# Side-chain preferences of an antibody Fv against the sulfurtransferase RDL1

The target was the mitochondrial thiosulfate sulfurtransferase RDL1 from Hanseniaspora: MGSNPSSLKLHDFNSVNTIIASPDYPKNITLVDVREFSELQKSGKIPGAINVPFNSQPSAFKYDQATWEESFANVPKPALDQELVFYCAAGRRAKAAADVAAEAGYENLGVYTGSFTDWQNNKGKTEAV

The starting binder was an antibody Fv: VH: EVQLLESGGDLIQPGGSLRLSCAASGVTIKKNYFSWVRQAPGKGLEWVSIIYIIGITHYADSVKGRFTISRDNSKNTLYLQMHSLRAEDTAVYYCARLNLLLDMDVWGKGTTVTVSS VL: DIVMTQSPSFLSASVGDRVTITCRASQGIDDEVAWYQQKPGKAPKLLIQADLKLASGVPSRFSGSGSGTEFTLTISSLQPEDFATYYCQQEYGDSWTFGQGTKVEIK

Structure prediction before any mutation:
């Protein structure tokens, strides 16, 4: 019914590590890495995450289907009811991307606030790109 | 045209409190990111705080626990509430609008706070 | 906090000179740096965005480069209106910091 601006979920290493270990992942929750692709090339990403670069594509979650497909050829646009969890290097871009997604009508949003820096500090598993 | 106008700067004694205002025109406070940045006399820029569209706030360590950024959407106005003021808080305070990349692309003229013992 | 160290803090240059200002981060921050120009008595003005593109209205003689820990602002041919103080700012985390500034004066 009405939107609730305080419904954003905040995640830490343990909750994200549990997400990726779940047999339902990645169907149930989409991890969104909003770093630029060159950052993923250097460090890898959290396993199963999709890459939607924030600095180069800040309005991505507001794109229509055609624009999304042209911008992200092999990444399906998440449905509005999909649970999304955003991360970047240190949290700034992830929070901004979640704001854009909320404005676009996504209601099931989370942010991994420590992001990839925290993931690396905790020795989280990574996937090469 | 986006314009920001700060007010509320004053001369105040250490330990005092002050609220700065930033009136916005040409932009909606609720739909945009905003920051406060300060500059002590003869010194460089120091970021103070940010408020995100969804209301998340962050602060520089130097002001954490003493300053609060907030907004009144009905008045299209951003605020910086300052408590427990110290001499090192003496500065020109700017409000700034952040673009989608979170760079500060519109700045106000500044308002001067002087904390004098 | 991430410390941003600019060099030089001060330089004197002539119109037409190529000017280079360096900003070093105390840790890796990839491309999370913006650049600002400030003239005396005025508010700062955005020059270089975090994606290294020029802000609206900024002349092409300005350019930004760098990644990781070292970032550079270049003015290819200094003009009279470019005499100002320049600041880098890291935007990597939730607590943003500016460099101490580089004052460019005419000589």
């Amino acid at each position: 019914m009405g939107s609730n601006p305080s419904s954003l979920k905040l995640h830490d290493f343990n909750s994200v590590n549990t997400i990726i270990a779940s047999p339902d992942y990645p169907k149930n929750i989409t991890l969104v890495d909003v770093r630029e692709f060159s950052e993923l090339q250097k460090s890898g990403k959290i396993p199963g995450a999709i890459n939607v670069p924030f600095n180069s594509q800040p309005s991505a979650f507001k794109y229509d289907q055609a624009t999304w497909e042209e911008s992200f050829a092999n990444v399906p646009k998440p449905a509005l009811d999909q649970e999304l969890v955003f991360y970047c290097a240190a949290g700034r871009r992830a929070k901004a991307a979640a704001d854009v997604a909320a404005e676009a009508g996504y209601e099931n949003l989370g942010v991994y606030t420590g992001s990839f820096t925290d993931w690396q500090n905790n020795k989280g598993k990574t996937e090469a790109v | 045209e986006v314009q920001l106008l700060e007010s509320g700067g004053d001369l105040i004694q250490p330990g005092g409190s002050l609220r700065l205002s930033c009136a916005a025109s040409g932009v909606t406070i609720k739909k945009n990111y905003f920051s406060w940045v300060r500059q002590a006399p003869g010194k460089g820029l120091e970021w103070v705080s940010i408020i995100y569209i969804i209301g998340i706030t962050h602060y520089a360590d130097s002001v954490k626990g003493r300053f609060t950024i907030s907004r009144d959407n009905s008045k299209n106005t951003l605020y910086l509430q300052m408590h427990s003021l110290r001499a090192e808080d003496t500065a020109v305070y700017y409000c700034a609008r952040l673009n989608l990349l979170l760079d500060m692309d519109v700045w106000g003229k500044g308002t001067t706070v002087t904390v004098s013992s | 906090d991430i410390v941003m160290t600019q060099s030089p803090s001060f330089l004197s240059a002539s119109v037409g000179d190529r000017v280079t200002i360096t900003c070093r981060a105390s840790q890796g921050i990839d491309d999370e740096v913006a650049w600002y120009q400030q003239k005396p008595g005025k508010a700062p003005k955005l020059l270089i965005q975090a994606d290294l593109k020029l802000a609206s209205g900024v002349p092409s003689r300005f350019s930004g480069s760098g990644s990781g820990t070292e970032f550079t602002l270049t003015i290819s041919s200094l003009q009279p209106e470019d005499f100002a103080t320049y600041y880098c700012q890291q935007e990597y985390g939730d607590s943003w910091t500016f460099g101490q500034g580089t004052k460019v004066e005419i000589k």

The site comprised the target's helical stretch from R92 to A102, neighbouring helical residues such as E39 and T117, and loop residues including P5, L8, N55, A90 and G114. Binder residues are marked HC (heavy chain) or LC (light chain), unmarked residues belong to the target, and numbering is sequential along each chain. All structures and binding effects were computed, not measured, and may be mistaken. Each round modified the reference, the best design up to that point.

## 1. HC I54L + LC E32D + LC E91I

These positions lay in CDR-H2, CDR-L1 and CDR-L3, respectively. The starting Fv could not be placed reliably, so their original contacts were unknown. Predicted binding was improved, and the variant became the reference.

HC L54 rested against P5, L8, D99 and A102, with a backbone hydrogen bond to D99. LC D32 formed a salt bridge with R92, while LC I91 lay against that arginine and hydrogen-bonded to it through the backbone. Each pairing was chemically reasonable, but none could be credited alone.

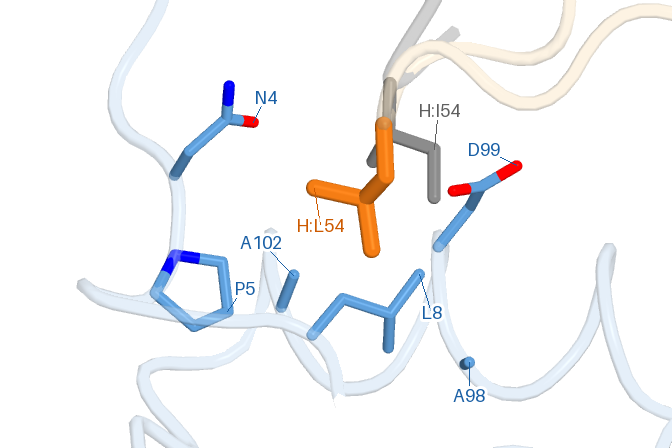
HC I54L near N4, P5, L8, A98, D99 and A102, with the old side chain in gray, the new one in orange and target residues in blue. Dashes in these pictures mark polar contacts in a single prediction; the text goes by what most predictions agree on, which may be fewer bonds.

## 2. HC I53Y

HC I53, in CDR-H2, touched D99 and made a backbone hydrogen bond to it. The predicted effect of tyrosine was negative, and the reference was kept. The variant had no dependable binding orientation, perhaps because the larger ring disturbed the loop's approach to D99.

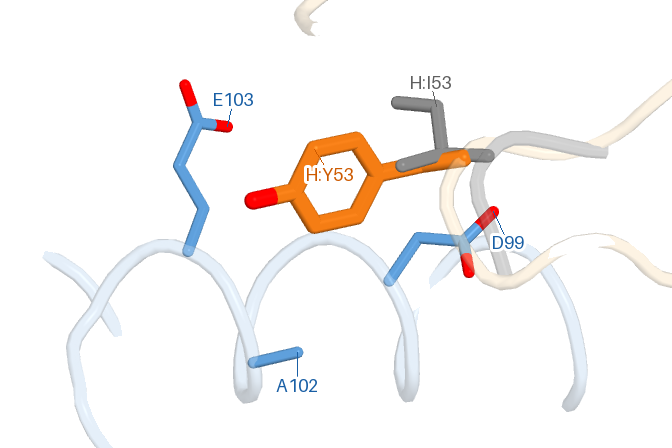
HC I53Y beside D99, A102 and E103.

## 3. HC L54A + LC D94T

HC L54 covered the patch around P5 and L8, and LC D94, in CDR-L3, formed a salt bridge with K95. Predicted binding was sharply reduced, so both substitutions were dropped. No clear pose remained. Lost hydrophobic bulk, lost charge or both could have been responsible.

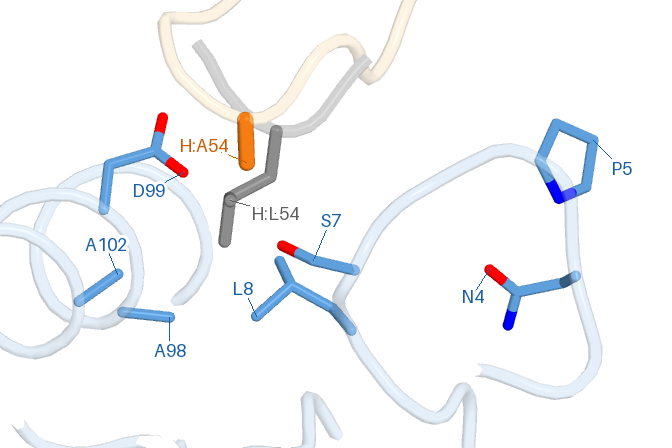
HC L54A among P5, L8, A98, D99 and A102.

## 4. HC Y33W + HC Y52N

HC Y33, in CDR-H1, lay against D99 and hydrogen-bonded to both D99 and the A96 backbone. HC Y52, in CDR-H2, leaned on K95. The pair was predicted to destabilize the complex severely and was discarded. With the binder's position now uncertain, enlarging one ring could not be separated from removing the other.

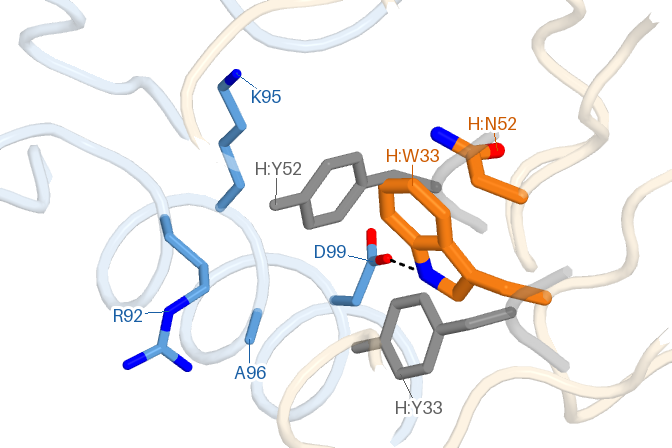
HC Y33W + HC Y52N facing R92, K95, A96 and D99.

## 5. HC Y52F

This substitution removed only the hydroxyl from the ring lying against K95. The modelled interface deteriorated, and the reference stood. The pose again became unreliable. The hydroxyl apparently mattered, although it had shown no hydrogen bond to the target that would explain why.

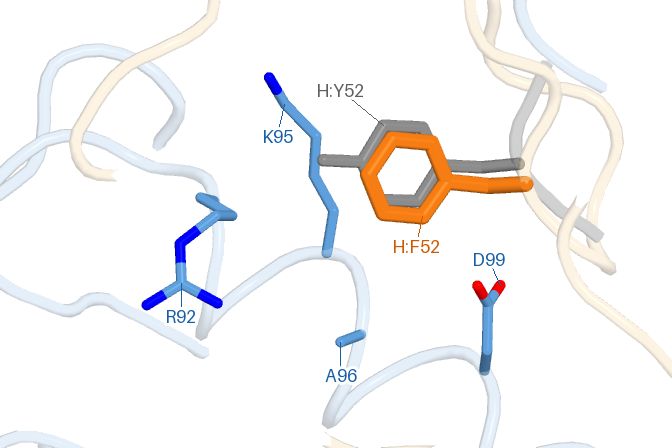
HC Y52F near R92, K95, A96 and D99.

## 6. HC L102E + LC I91Q

HC L102, in CDR-H3, and LC I91 both contacted R92. The predicted effect was strongly negative, and neither substitution was retained. The variant could not be positioned with confidence. Although glutamate could in principle pair with arginine, the long stem of R92 may have been better served by nonpolar neighbours.

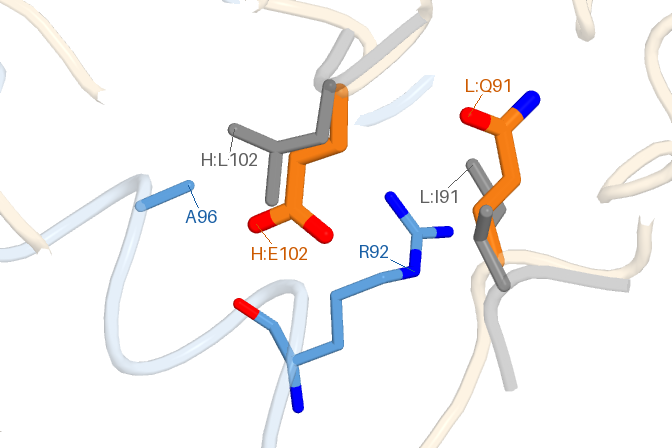
HC L102E + LC I91Q near R92 and A96, with the variant superposed on the earlier pose.

## 7. HC H58D + LC D94Y

Both original residues engaged K95: HC H58, in CDR-H2, by a hydrogen bond and LC D94 by a salt bridge. Predicted binding was greatly improved, making this the new reference.

HC D58 took over the salt bridge. LC Y94 settled against A90, G114 and T117 and hydrogen-bonded to the G114 backbone. Elsewhere, LC D30 reached S38 and E39, LC D32 gained a hydrogen bond to N55, and LC Y92 left A90. Moving the acid to the heavy chain plausibly kept K95 paired while freeing LC position 94 to cover another surface.

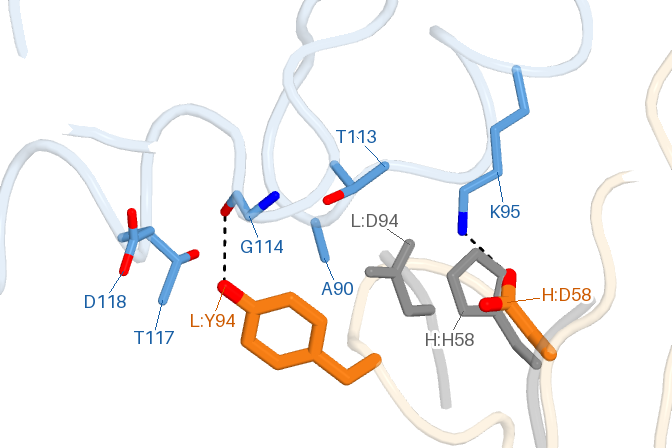
HC H58D + LC D94Y near A90, K95, G114 and T117, with the previous binder superposed on the new pose.

## 8. LC D51A

LC D51, in CDR-L2, had no persistent contact with the target. Alanine was predicted to stabilize the complex and was carried forward. It made no lasting contact either, and the hydrogen bond from LC D30 to S38 disappeared. The contacts therefore did not explain the gain.

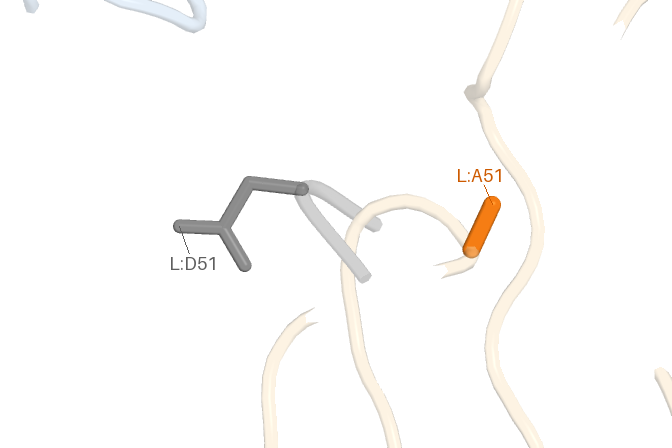
LC D51A, with no target residue near enough to be drawn, and the previous binder superposed on the new pose.

## 9. LC Y94N

LC Y94 spanned A90, G114 and T117. With asparagine, the modelled interface deteriorated markedly, so tyrosine stayed.

LC N94 hydrogen-bonded to K95 and to the backbones of A90 and R92. HC Y52 gained contact with A96, but hydrogen bonds were lost from HC Y33 to D99, from the HC L101 backbone to R92 and from LC Y92 to E39. The new polar contacts seemingly could not replace the reach and surface of tyrosine.

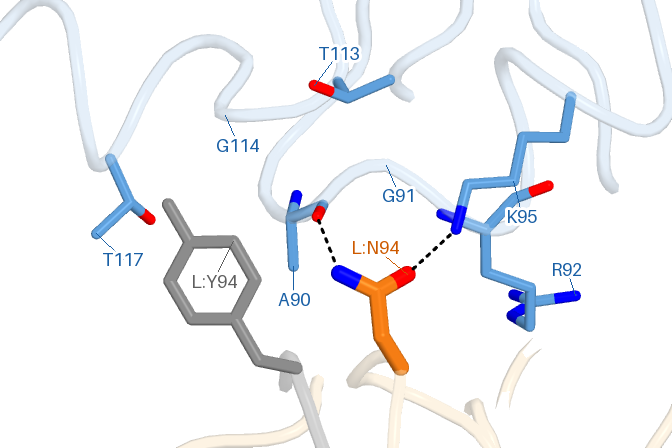
LC Y94N among A90, R92, K95, G114 and T117.

## 10. HC M104A + LC D30Y

HC M104, in CDR-H3, made no stable target contact, whereas LC D30, in CDR-L1, sat against the similarly charged E39. The predicted effect was positive, and both substitutions entered the reference.

LC Y30 kept the contact with E39 without the like charge, although LC Y92 lost its hydrogen bond there. HC A104 remained out of contact. Relief of repulsion was a likely contributor, but an indirect effect of the alanine could not be excluded.

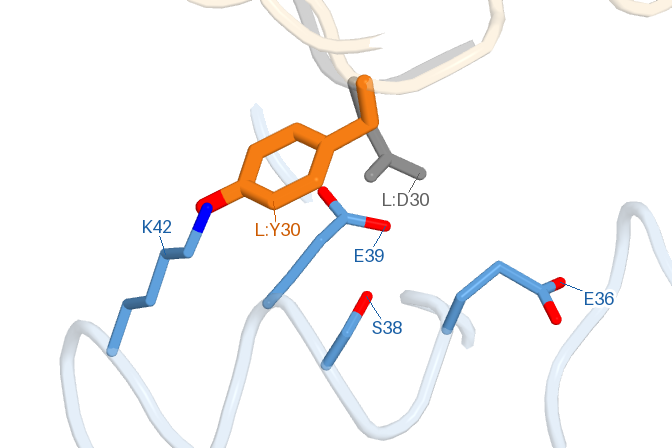
LC D30Y beside E36, S38, E39 and K42.

## 11. HC Y33W

HC Y33 now lay against A96 and D99 and hydrogen-bonded to D99. Tryptophan was predicted to stabilize the complex and was adopted.

HC W33 preserved these interactions and extended to V100, while HC Y52 gained contact with A96. The indole probably covered more of the helix while still providing a hydrogen-bond donor. This cast suspicion on HC Y52N in round 4, although the background had since changed.

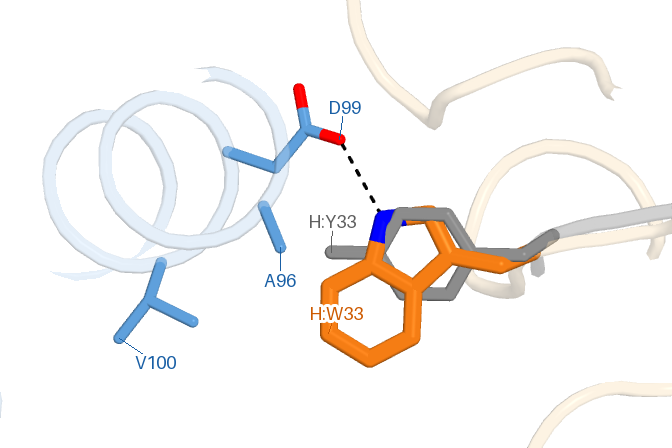
HC Y33W facing A96, D99 and V100.

## 12. HC L54I

HC L54 contacted P5, L8, A98, D99 and A102. Restoring the original isoleucine greatly reduced predicted binding, and the reference was retained.

HC I54 kept the backbone hydrogen bond to D99 but no longer reached A98 or A102. HC I56 left L10, and R92 lost its salt bridge to LC D32 and its hydrogen bond to LC I91. New contacts from HC L102 to F54 and from the LC Y94 backbone to R92 did not compensate. Branching closer to the backbone may have fitted the patch poorly and shifted the whole Fv.

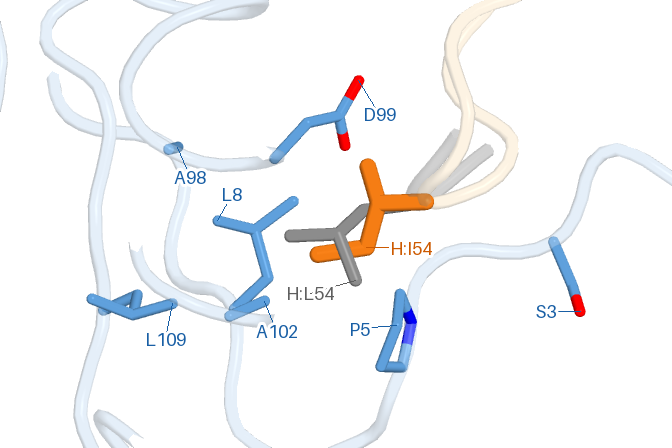
HC L54I among P5, L8, A98, D99 and A102.

## 13. HC Y52L + LC Y30D

HC Y52 rested on K95 and A96, and LC Y30 on E39. The modelled interface deteriorated substantially, and the pair was rejected.

HC L52 touched K95 and D99, while LC D30 again placed an acid near E39. HC W33 gained F54, but HC I53, HC L54 and HC I56 lost side-chain contact with D99, A98 and L10, respectively. A loosened CDR-H2 and renewed repulsion were both plausible causes.

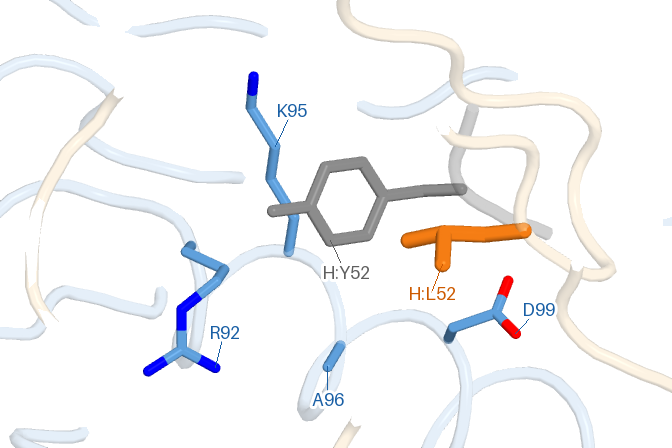
HC Y52L near R92, K95, A96 and D99.

## 14. LC D32E + LC K53N + LC Y94H

LC D32 bonded to N55 and R92, LC K53 in CDR-L2 only grazed N55, and LC Y94 covered A90, G114 and T117. Predicted binding was reduced, leaving the reference in place.

LC E32 kept its partners and added a salt bridge to R93, but came close to E39. LC N53 made no lasting contact, and LC H94 merely brushed A90. Repulsion and lost coverage may have outweighed the added bridge.

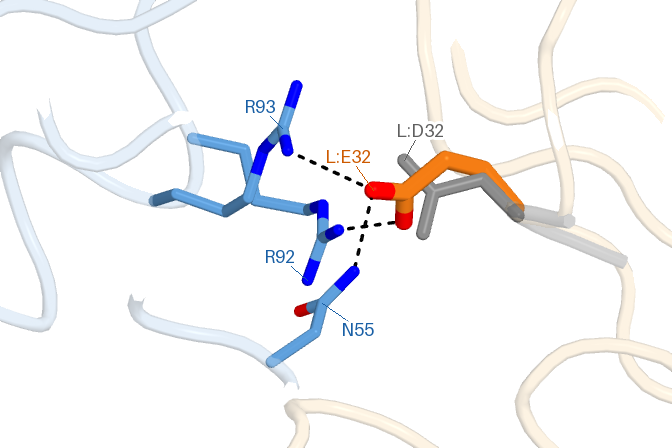
LC D32E beside N55, R92 and R93.

## The resulting design and the preferences of RDL1

The best design came from round 11 and carried HC Y33W + HC I54L + HC H58D + HC M104A + LC D30Y + LC E32D + LC D51A + LC E91I + LC D94Y. Its interface was modelled with confidence, and predicted binding was greatly improved over the start.

Its sequence was: VH: EVQLLESGGDLIQPGGSLRLSCAASGVTIKKNWFSWVRQAPGKGLEWVSIIYILGITDYADSVKGRFTISRDNSKNTLYLQMHSLRAEDTAVYYCARLNLLLDADVWGKGTTVTVSS VL: DIVMTQSPSFLSASVGDRVTITCRASQGIYDDVAWYQQKPGKAPKLLIQAALKLASGVPSRFSGSGSGTEFTLTISSLQPEDFATYYCQQIYGYSWTFGQGTKVEIK

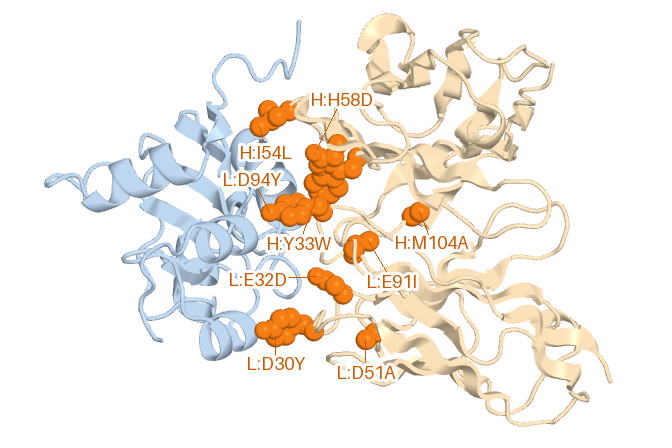
The final complex, with the target in pale blue, the binder in pale orange and side chains differing from the start as orange spheres.

The predictions favored close coverage of the R92–A102 helix. The clearest preferences were tryptophan at HC 33 over A96, D99 and V100, leucine at HC 54 in the patch around P5 and L8, and tyrosine at LC 94 across A90, G114 and T117. Tyrosine was also preferred to phenylalanine at HC 52, and isoleucine to tyrosine at HC 53.

Changes tested only in combination suggested aspartates at HC 58 and LC 32 to pair with K95 and R92, nonpolar residues at HC 102 and LC 91 alongside R92, and an uncharged ring at LC 30. The predictions argued against acids close to E39, isoleucine at HC 54, and trading broad side-chain contact for small polar groups, even when these offered new hydrogen bonds.